# Designing a minibinder for a Nostoc acetyltransferase

The target is a putative acetyltransferase from Nostoc.

Target sequence: MVKNRPLSFNLKLITELTVDEEEALRVLRTAVYPPEIIAHRPGRHIKWSLPQWRLLVEDRSGSLVSHIGIVNRKITLDDVSICIGGIGGVMTSPEAQGQGFATAALGHAKTFLDECGLTFALLVCRHDLVPFYTRLGWQSFNGILLVEQPGGTVPFTVNEPMVLPVNDKAPKKGTINLCGLPW

Starting binder sequence: EKTLTLSSDAGSERQQELFERLKAHLEALFEKIKNGTATDYDRAAFREMGSGFSANPNVKLDIKL

Co-folded model of the target and the binder:
């Protein structure tokens, strides 16, 4: 019989993870991205940002079932500096998918970004996930997204950029420069 | 001389708690960099967490390496 306790949402700096948490995250990542899947992923050649924060979601039995990486960053929108929250590394265990864990985690992440005073949130996702994020209030960003890669600033076209209002409106167009690696 | 200056005018108790957690970890990483014991991961973490610290209009970050 599974012990019935509340879901756990643990926000950690990347330097705060314990050895057990790092191992659980490694197991989760491998379950979501097995080696054969990784070899063929769009964006396999992209250098991605290390997150600053990880939101770890444990189910009622204490197992790590979902993760969100968070990258707060000062970026430019049409050459005007603003502070936004990056959402990346969204992973939910295949056996736990369809139970609302990612939805709940995204809600917690939005609350955290709000507490940090960030203007809006930005993520990039596979095209087939656009409906999922749209149902959660995210909007497609139809402008230019610039990122850093080895060799300089380049347009990012691998995944679909989406934005979510936090403390202010989110842009639907324009030029966003992430002023750093994508997430 | 290598220095790190971190300050904030954050208003809420929650923002203060988050600021102090981040500050403590940045200071610990900076000590490793200063003492020559930082790994590549430590340097990447310092860079990204420092960027995150600066992504708050109410904070000041001054690094001299």
């Amino acid at each position: 019989m599974v012990k019935n306790r509340p879901l756990s949402f643990n926000l950690k700096l990347i330097t705060e993870l314990t050895v057990d948490e790092e191992e659980a995250l490694r197991v989760l990542r491998t379950a979501v991205y097995p080696p054969e899947i990784i070899a063929h992923r769009p964006g396999r050649h992209i250098k991605w940002s290390l997150p600053q924060w990880r939101l770890l979601v444990e189910d009622r039995s204490g197992s790590l079932v979902s993760h969100i990486g968070i990258v707060n960053r000062k970026i430019t929108l049409d050459d005007v500096s603003i502070c936004i929250g990056g959402i990346g590394g969204v992973m939910t265990s295949p056996e736990a998918q369809g139970q609302g864990f990612a939805t709940a985690a995204l809600g917690h992440a939005k609350t955290f970004l709000d507490e940090c005073g960030l203007t809006f949130a930005l993520l990039v996702c596979r095209h087939d996930l656009v409906p999922f994020y749209t149902r959660l209030g995210w909007q497609s960003f139809n402008g230019i997204l610039l990122v850093e890669q080895p060799g300089g600033t380049v347009p990012f076209t691998v995944n679909e950029p989406m934005v979510l209002p936090v403390n202010d409106k989110a842009p639907k167009k324009g030029t966003i420069n992430l002023c750093g690696l994508p997430w | 001389e290598k220095t790190l200056t971190l300050s904030s005018d954050a208003g809420s108790e929650r923002q203060q708690e988050l600021f102090e957690r981040l500050k403590a970890h940045l200071e610990a990483l900076f000590e490793k960099i200063k003492n020559g014991t930082a790994t590549d991961y430590d340097r990447a973490a310092f860079r990204e967490m420092g960027s995150g610290f600066s992504a708050n209009p109410n904070v000041k970050l001054d690094i001299k390496l």

All structures and binding effects described here are computed predictions, and none has been measured.

## The two binder helices

True or false: S51E+S54A+A55D strengthens binding to the target. False; predicted binding is far weaker than for the starting design, with no reliable placement on the target. In the starting binder's second helix, A55 rests against target N72 and R73, while binder S51 and S54 only graze the surface. Putting a charge into the alanine's snug position may be costly, but the swaps are not tested separately.

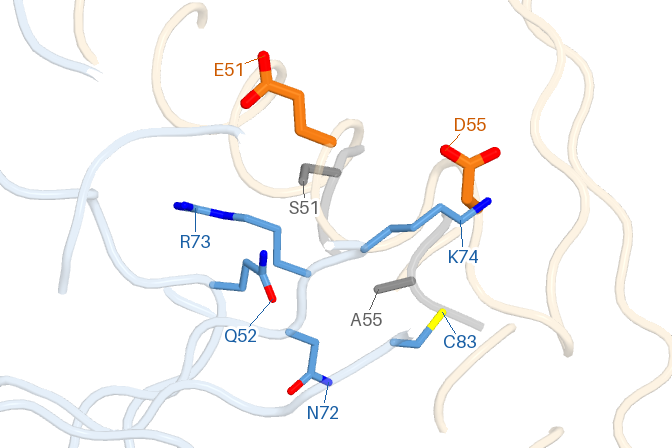
A55D and S51E laid onto the earlier pose near target Q52, N72 and R73, with old side chains gray, new ones orange and target residues blue. The close-ups each come from a single predicted structure, whose polar contacts are dashed; the text follows the consensus of the predictions, so the two can differ.

Tighter or looser binding after A10V+L18I+H25S+A55L? Neither, really, in the prediction, so the starting design stays. Binder I18 adds target W53 to its contact with F112, and binder L55 extends to target K74 and C83. Binder S25 keeps the histidine's hydrogen bond to target T15 but gives up L13 and E16. Gains and losses may cancel.

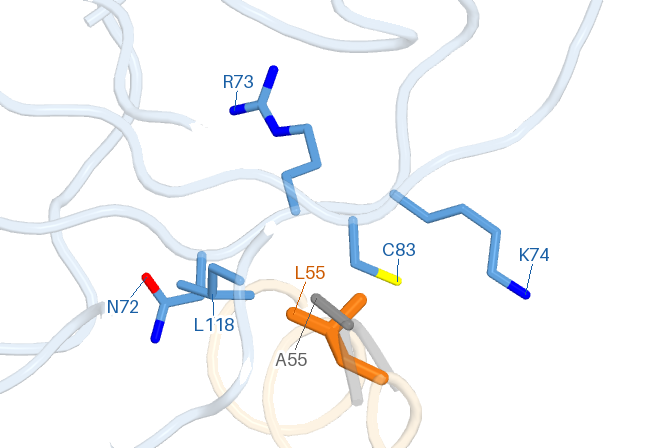
A55L beside target N72, R73, K74 and C83.

Will Q15E+R21Q+A55L let the binder engage the target more strongly? No, far less strongly, as modelled, and no dependable complex forms. Binder R21 originally hydrogen-bonds to the backbone of target L11 and makes a salt bridge with target E16, which neutral glutamine cannot reproduce. That is a plausible cause, although the mutant also replaces binder Q15, which bonds to the backbone of target E115.

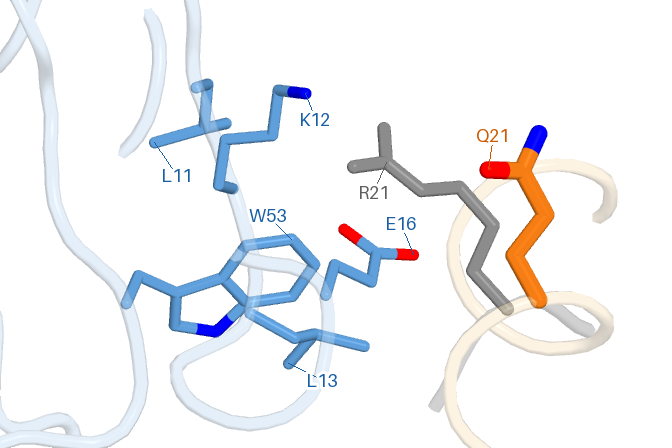
R21Q laid onto the earlier pose near target L11, E16 and W53.

What does Q15K+E48N+S54T do to the binder's affinity? It lowers the predicted affinity. Binder K15 lies against target E115 and C116 without the glutamine's hydrogen bond. Binder N48 gains hydrogen bonds to the backbone of target L50 and P51 but loses the glutamate's packing against L50. Extra polar contacts need not pay off, since those groups must first shed water.

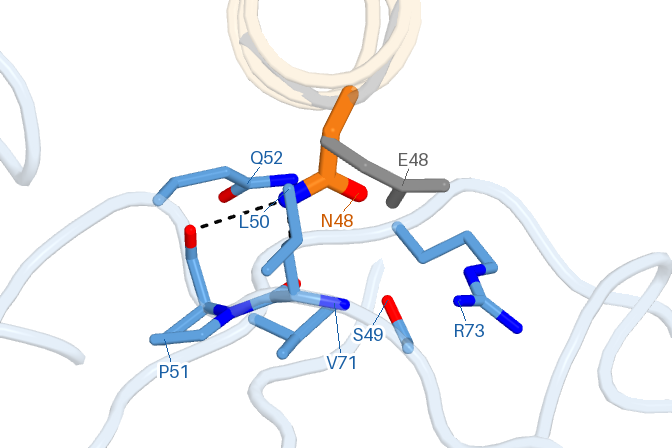
E48N beside target S49, L50, P51 and Q52.

Would R14W+R21F+A45L count as affinity maturation? No, it severely erodes predicted affinity, and the binder docks differently. Binder W14 now meets target D59 and E95, binder F21 sits by target F9, V57 and F101, and binder position 45 leaves target I14 for T103 and G107. Losing both arginine salt bridges, to target E115 and E16, may release the first helix from its site.

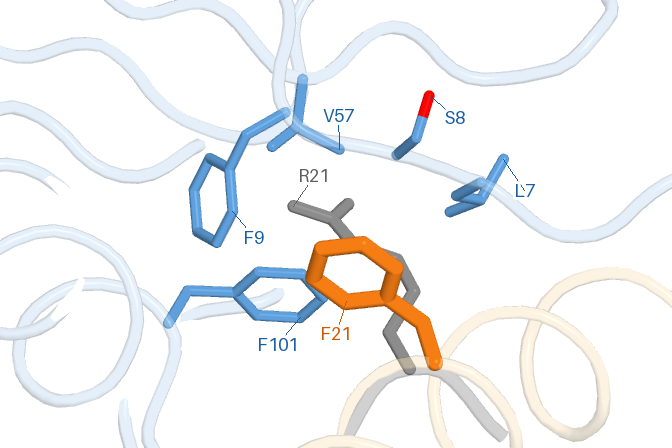
R21F near target L7, F9, V57 and F101, with the old binder laid onto the new pose.

## Around target L50, Q52 and N72

True or false: L22Y+H25S+A44E+E48T strengthens binding. True, predicted binding improves, and this mutant becomes the best design so far, with all four swaps carried forward. Binder Y22 keeps the leucine's contact with target L13, and its larger ring also reaches Q52 and W53. Binder E44 settles against target L50, which alanine only brushed. Binder T48 still packs there too, trading a hydrogen bond to target S49 for one to the L50 backbone, while binder S25 holds target T15. Broader packing may explain the gain, though no single swap can claim it.

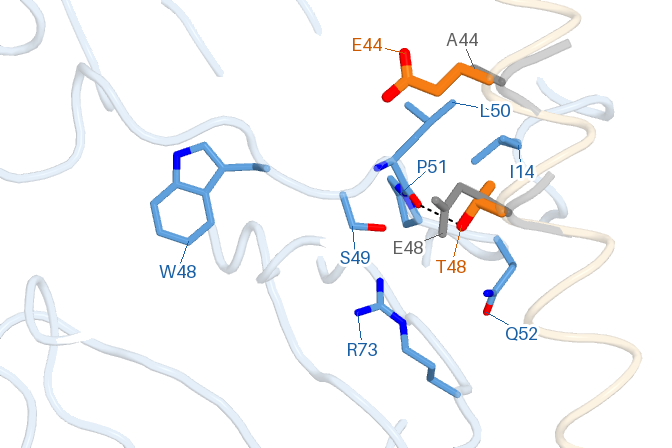
E48T and A44E beside target S49, L50, P51 and Q52.

Tighter or looser binding after R14S+Y22W+A45Y+A55E? Far looser than the best design so far, by prediction, with no trustworthy docked position. The binder loses the arginine that pairs with target E115, gains bulk facing target L13 and I14, and puts an acid where alanine fits against target N72, R73 and C83. That last swap echoes A55D, but any of them could contribute.

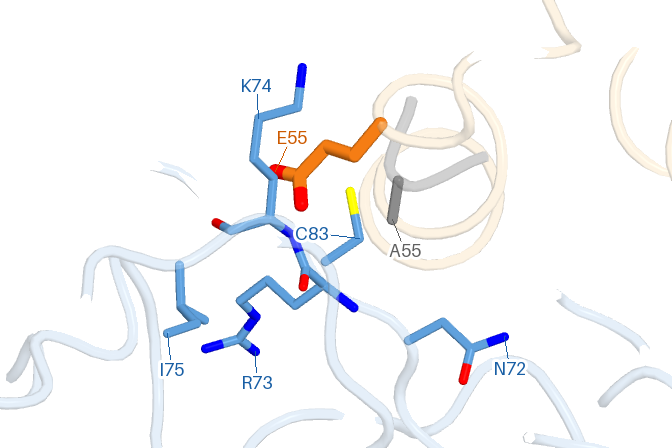
A55E laid onto the earlier pose near target N72, R73 and C83.

Will Y22V+Y41N+A45L+T48V let the binder engage more strongly? No, it is expected to engage less strongly. Binder V22 no longer reaches target Q52, binder N41 loses the tyrosine's contact with target L50, and binder V48 lacks a hydroxyl to bond to that residue's backbone. Packing against target T15 also fades. Closer contact between binder L45 and target I14 apparently cannot compensate.

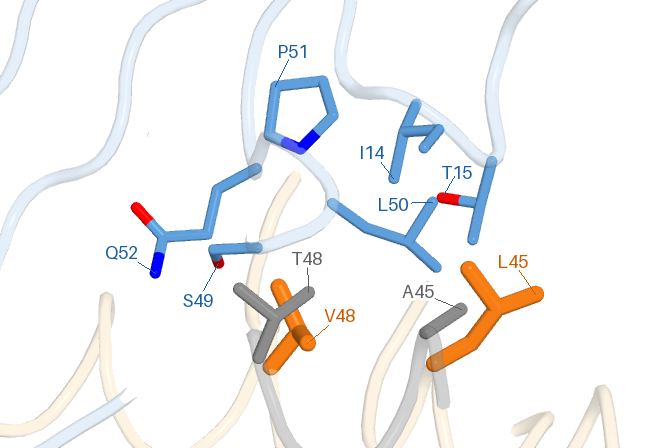
T48V and A45L beside target I14, L50 and Q52.

What does A55L+N58K+I63A do to affinity? It lowers the computed affinity. Binder L55 leaves target N72, R73 and C83 for C116, and binder R14 stops packing against target E115. Binder positions 58 and 63 make no lasting target contact before or after. Since leucine fits at 55 in an earlier mutant, size alone is a poor explanation; the other swaps might affect the binder's own fold.

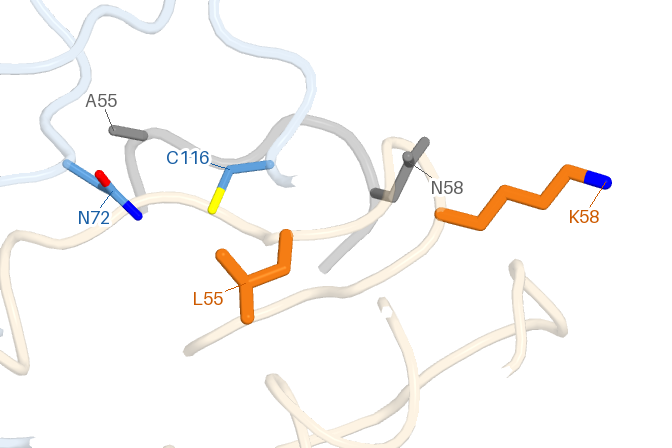
A55L and N58K with target N72 and C116, the old binder laid onto the new pose.

Would Y22L+T48H+A55M be an affinity-maturing change? No, predicted affinity falls sharply. Binder L22 only skims target L13, whereas tyrosine covered L13, Q52 and W53. Binder H48 loses the hydrogen bond to the target L50 backbone, and binder M55 makes only glancing contact around target R73. Loosening at several sites together probably accounts for the drop.

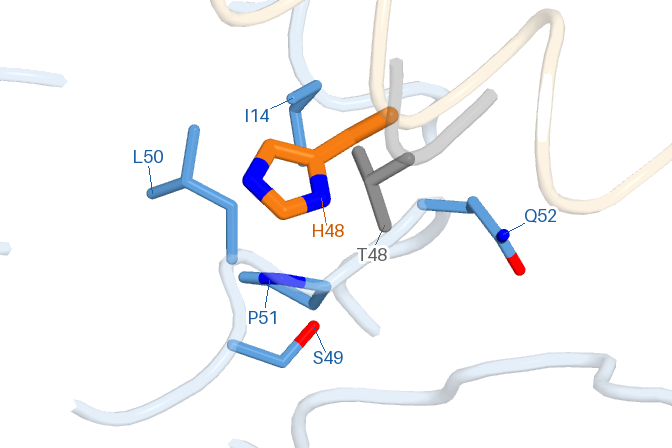
T48H beside target S49, L50 and Q52.

## Target W53 and the charged rim

True or false: Q15E+M49L+S51N strengthens binding. True, modelled binding improves, and these swaps join the best design so far. Binder L49 keeps target Q52 but releases L13, binder N51 remains peripheral, and binder E15 has no stable contact. Target W53 gains packing from binder R21 and a hydrogen bond from binder Y22, although some packing against target Q52 and E115 is lost. The benefit may therefore be indirect. Q15E, part of an earlier losing mutant, is evidently tolerable here.

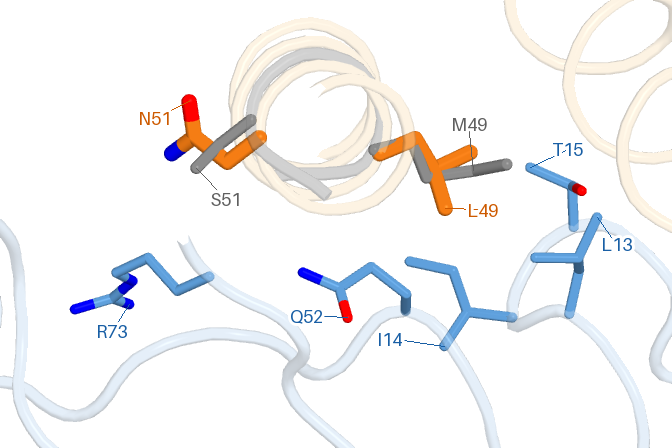
M49L and S51N beside target L13, Q52 and R73.

Tighter or looser binding after L18K+Y41D+G52S? Much looser in the prediction, which finds no convincing arrangement. In the best design so far, binder L18 lies against target W53 and F112, and binder Y41 against target L50. Charged replacements probably suit these hydrophobic surfaces poorly. Binder S52 also adds a side chain close to target Q52 and N72.

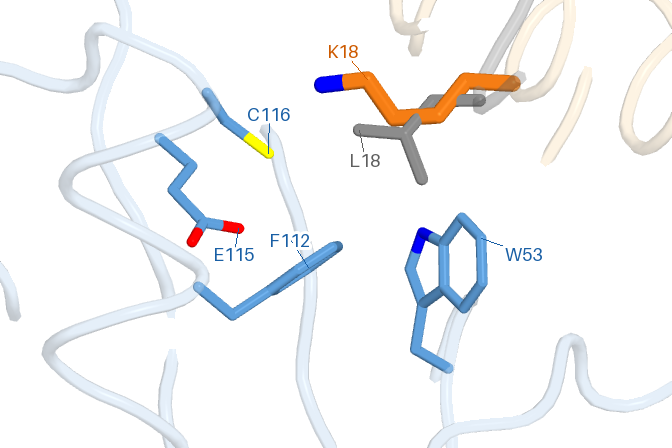
L18K laid onto the earlier pose near target W53 and F112.

Will R21E+Y22K+E44R let the binder engage more strongly? No, far less strongly, as computed, and in a different orientation. Binder R21 pairs with target E16 and binder E44 with target K47, so reversing both charges likely turns attraction into repulsion. Neither position keeps a lasting contact, and binder K22 ends up at target G117, away from the tyrosine's partners L13 and W53.

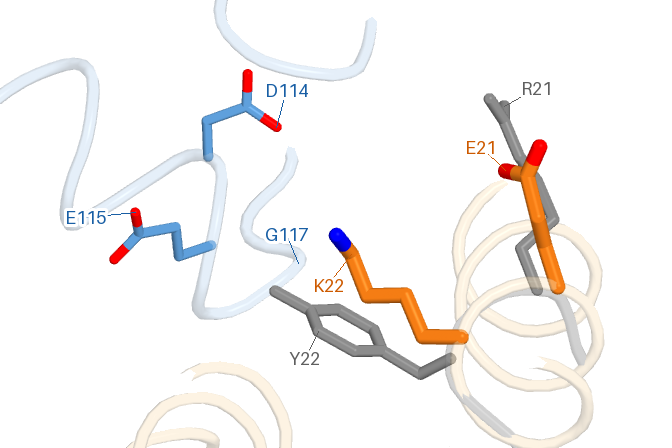
Y22K and R21E with target D114, E115 and G117, the old binder laid onto the new pose.

What does L18M+Y22S+L29D+S54W do to affinity? It greatly lowers the predicted affinity. Binder M18 preserves contact with target W53 and F112, binder D29 still only grazes target T15, and binder W54 gains a backbone hydrogen bond to target K74. However, binder S22 and R21 both lose target W53, making removal of the tyrosine a leading suspect.

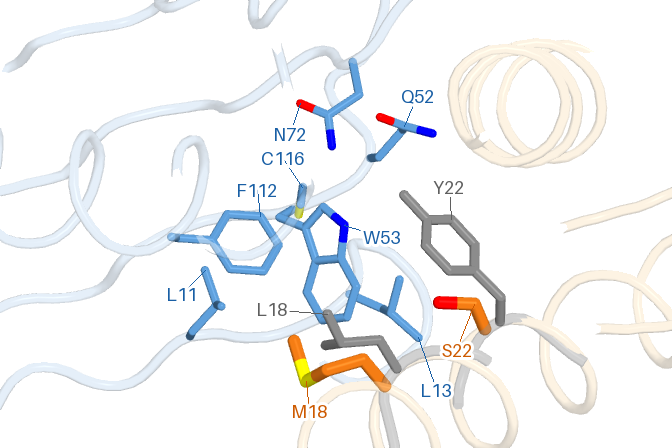
L18M and Y22S beside target L13, W53 and F112.

Would R14L+E44M+L49I+N51K mature the binder's affinity? No, it heavily erodes the expected affinity. Binder L14 and M44 touch target E115 and L50, respectively, but the salt bridges to target E115 and K47 are gone. Binder I49 shifts from target Q52 to I14, binder K51 stays marginal, and binder T48 loses its bond to the target L50 backbone. Nonpolar contact seems unable to replace these polar links.

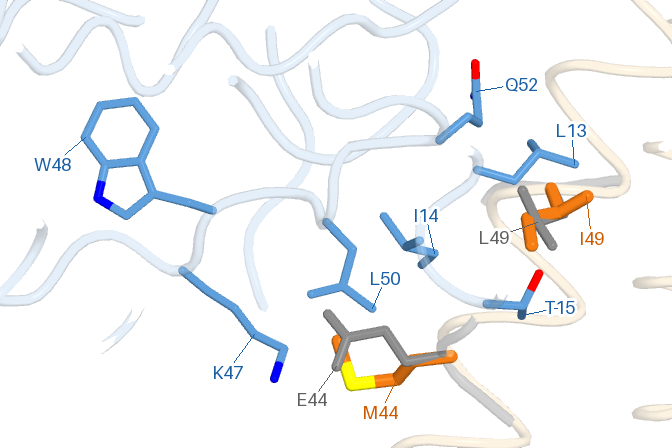
L49I and E44M beside target I14, K47, L50 and Q52.

True or false: G11T+E15D+V59N strengthens binding. True, predicted binding improves, and the swaps are kept. Binder D15 just brushes target E115, while binder positions 11 and 59 have no persistent target contact before or after. Binder T48 gains packing against target Q52 as binder E44 loses it against target L50. These small shifts do not clearly explain the result.

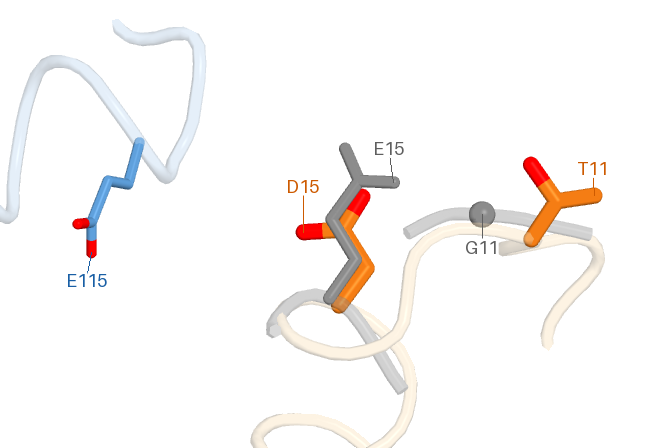
E15D and G11T with target E115.

## What this target wants from a binder

This last mutant is the best design overall, with a confidently modelled interface and far better predicted binding than the start. It carries G11T+Q15D+L22Y+H25S+A44E+E48T+M49L+S51N+V59N.

Final binder sequence: EKTLTLSSDATSERDQELFERYKASLEALFEKIKNGTATDYDREAFRTLGNGFSANPNNKLDIKL

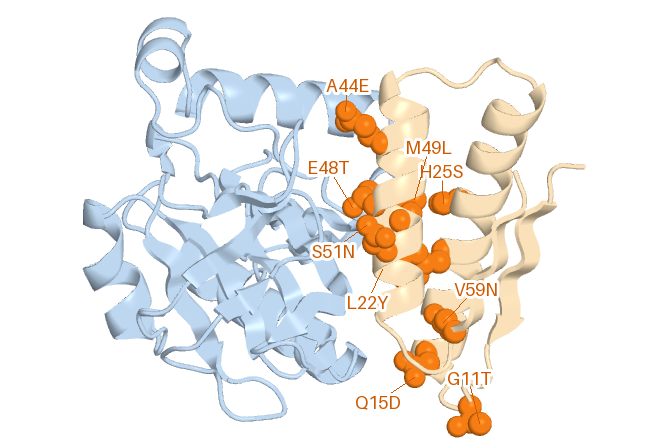
The whole final complex, with the target pale blue, the binder pale orange and side chains that differ from the start as orange spheres.

Every mutant combines swaps, so preferences at single positions are inferences. On the binder's first helix, the predictions favor a hydrophobic residue at 18 against target W53 and F112, and tyrosine at 22 to cover target L13 and hydrogen-bond to W53. Binder arginines at 14 and 21 pair with target E115 and E16, and serine suffices at 25 to bond to target T15.

On the second helix, they favor binder Y41 against target L50, an acid at 44 facing target K47, and threonine at 48, which both packs against target L50 and bonds to its backbone. Binder L49 rests on target Q52, and the small binder A55 fits target N72, R73 and C83.

The predictions argue against removing or reversing the salt bridges, putting charges at binder 18 or 41, placing an acid at 55, or replacing binder Y22 or T48. Overall, they favor close packing around target W53 and L50, flanked by complementary charges.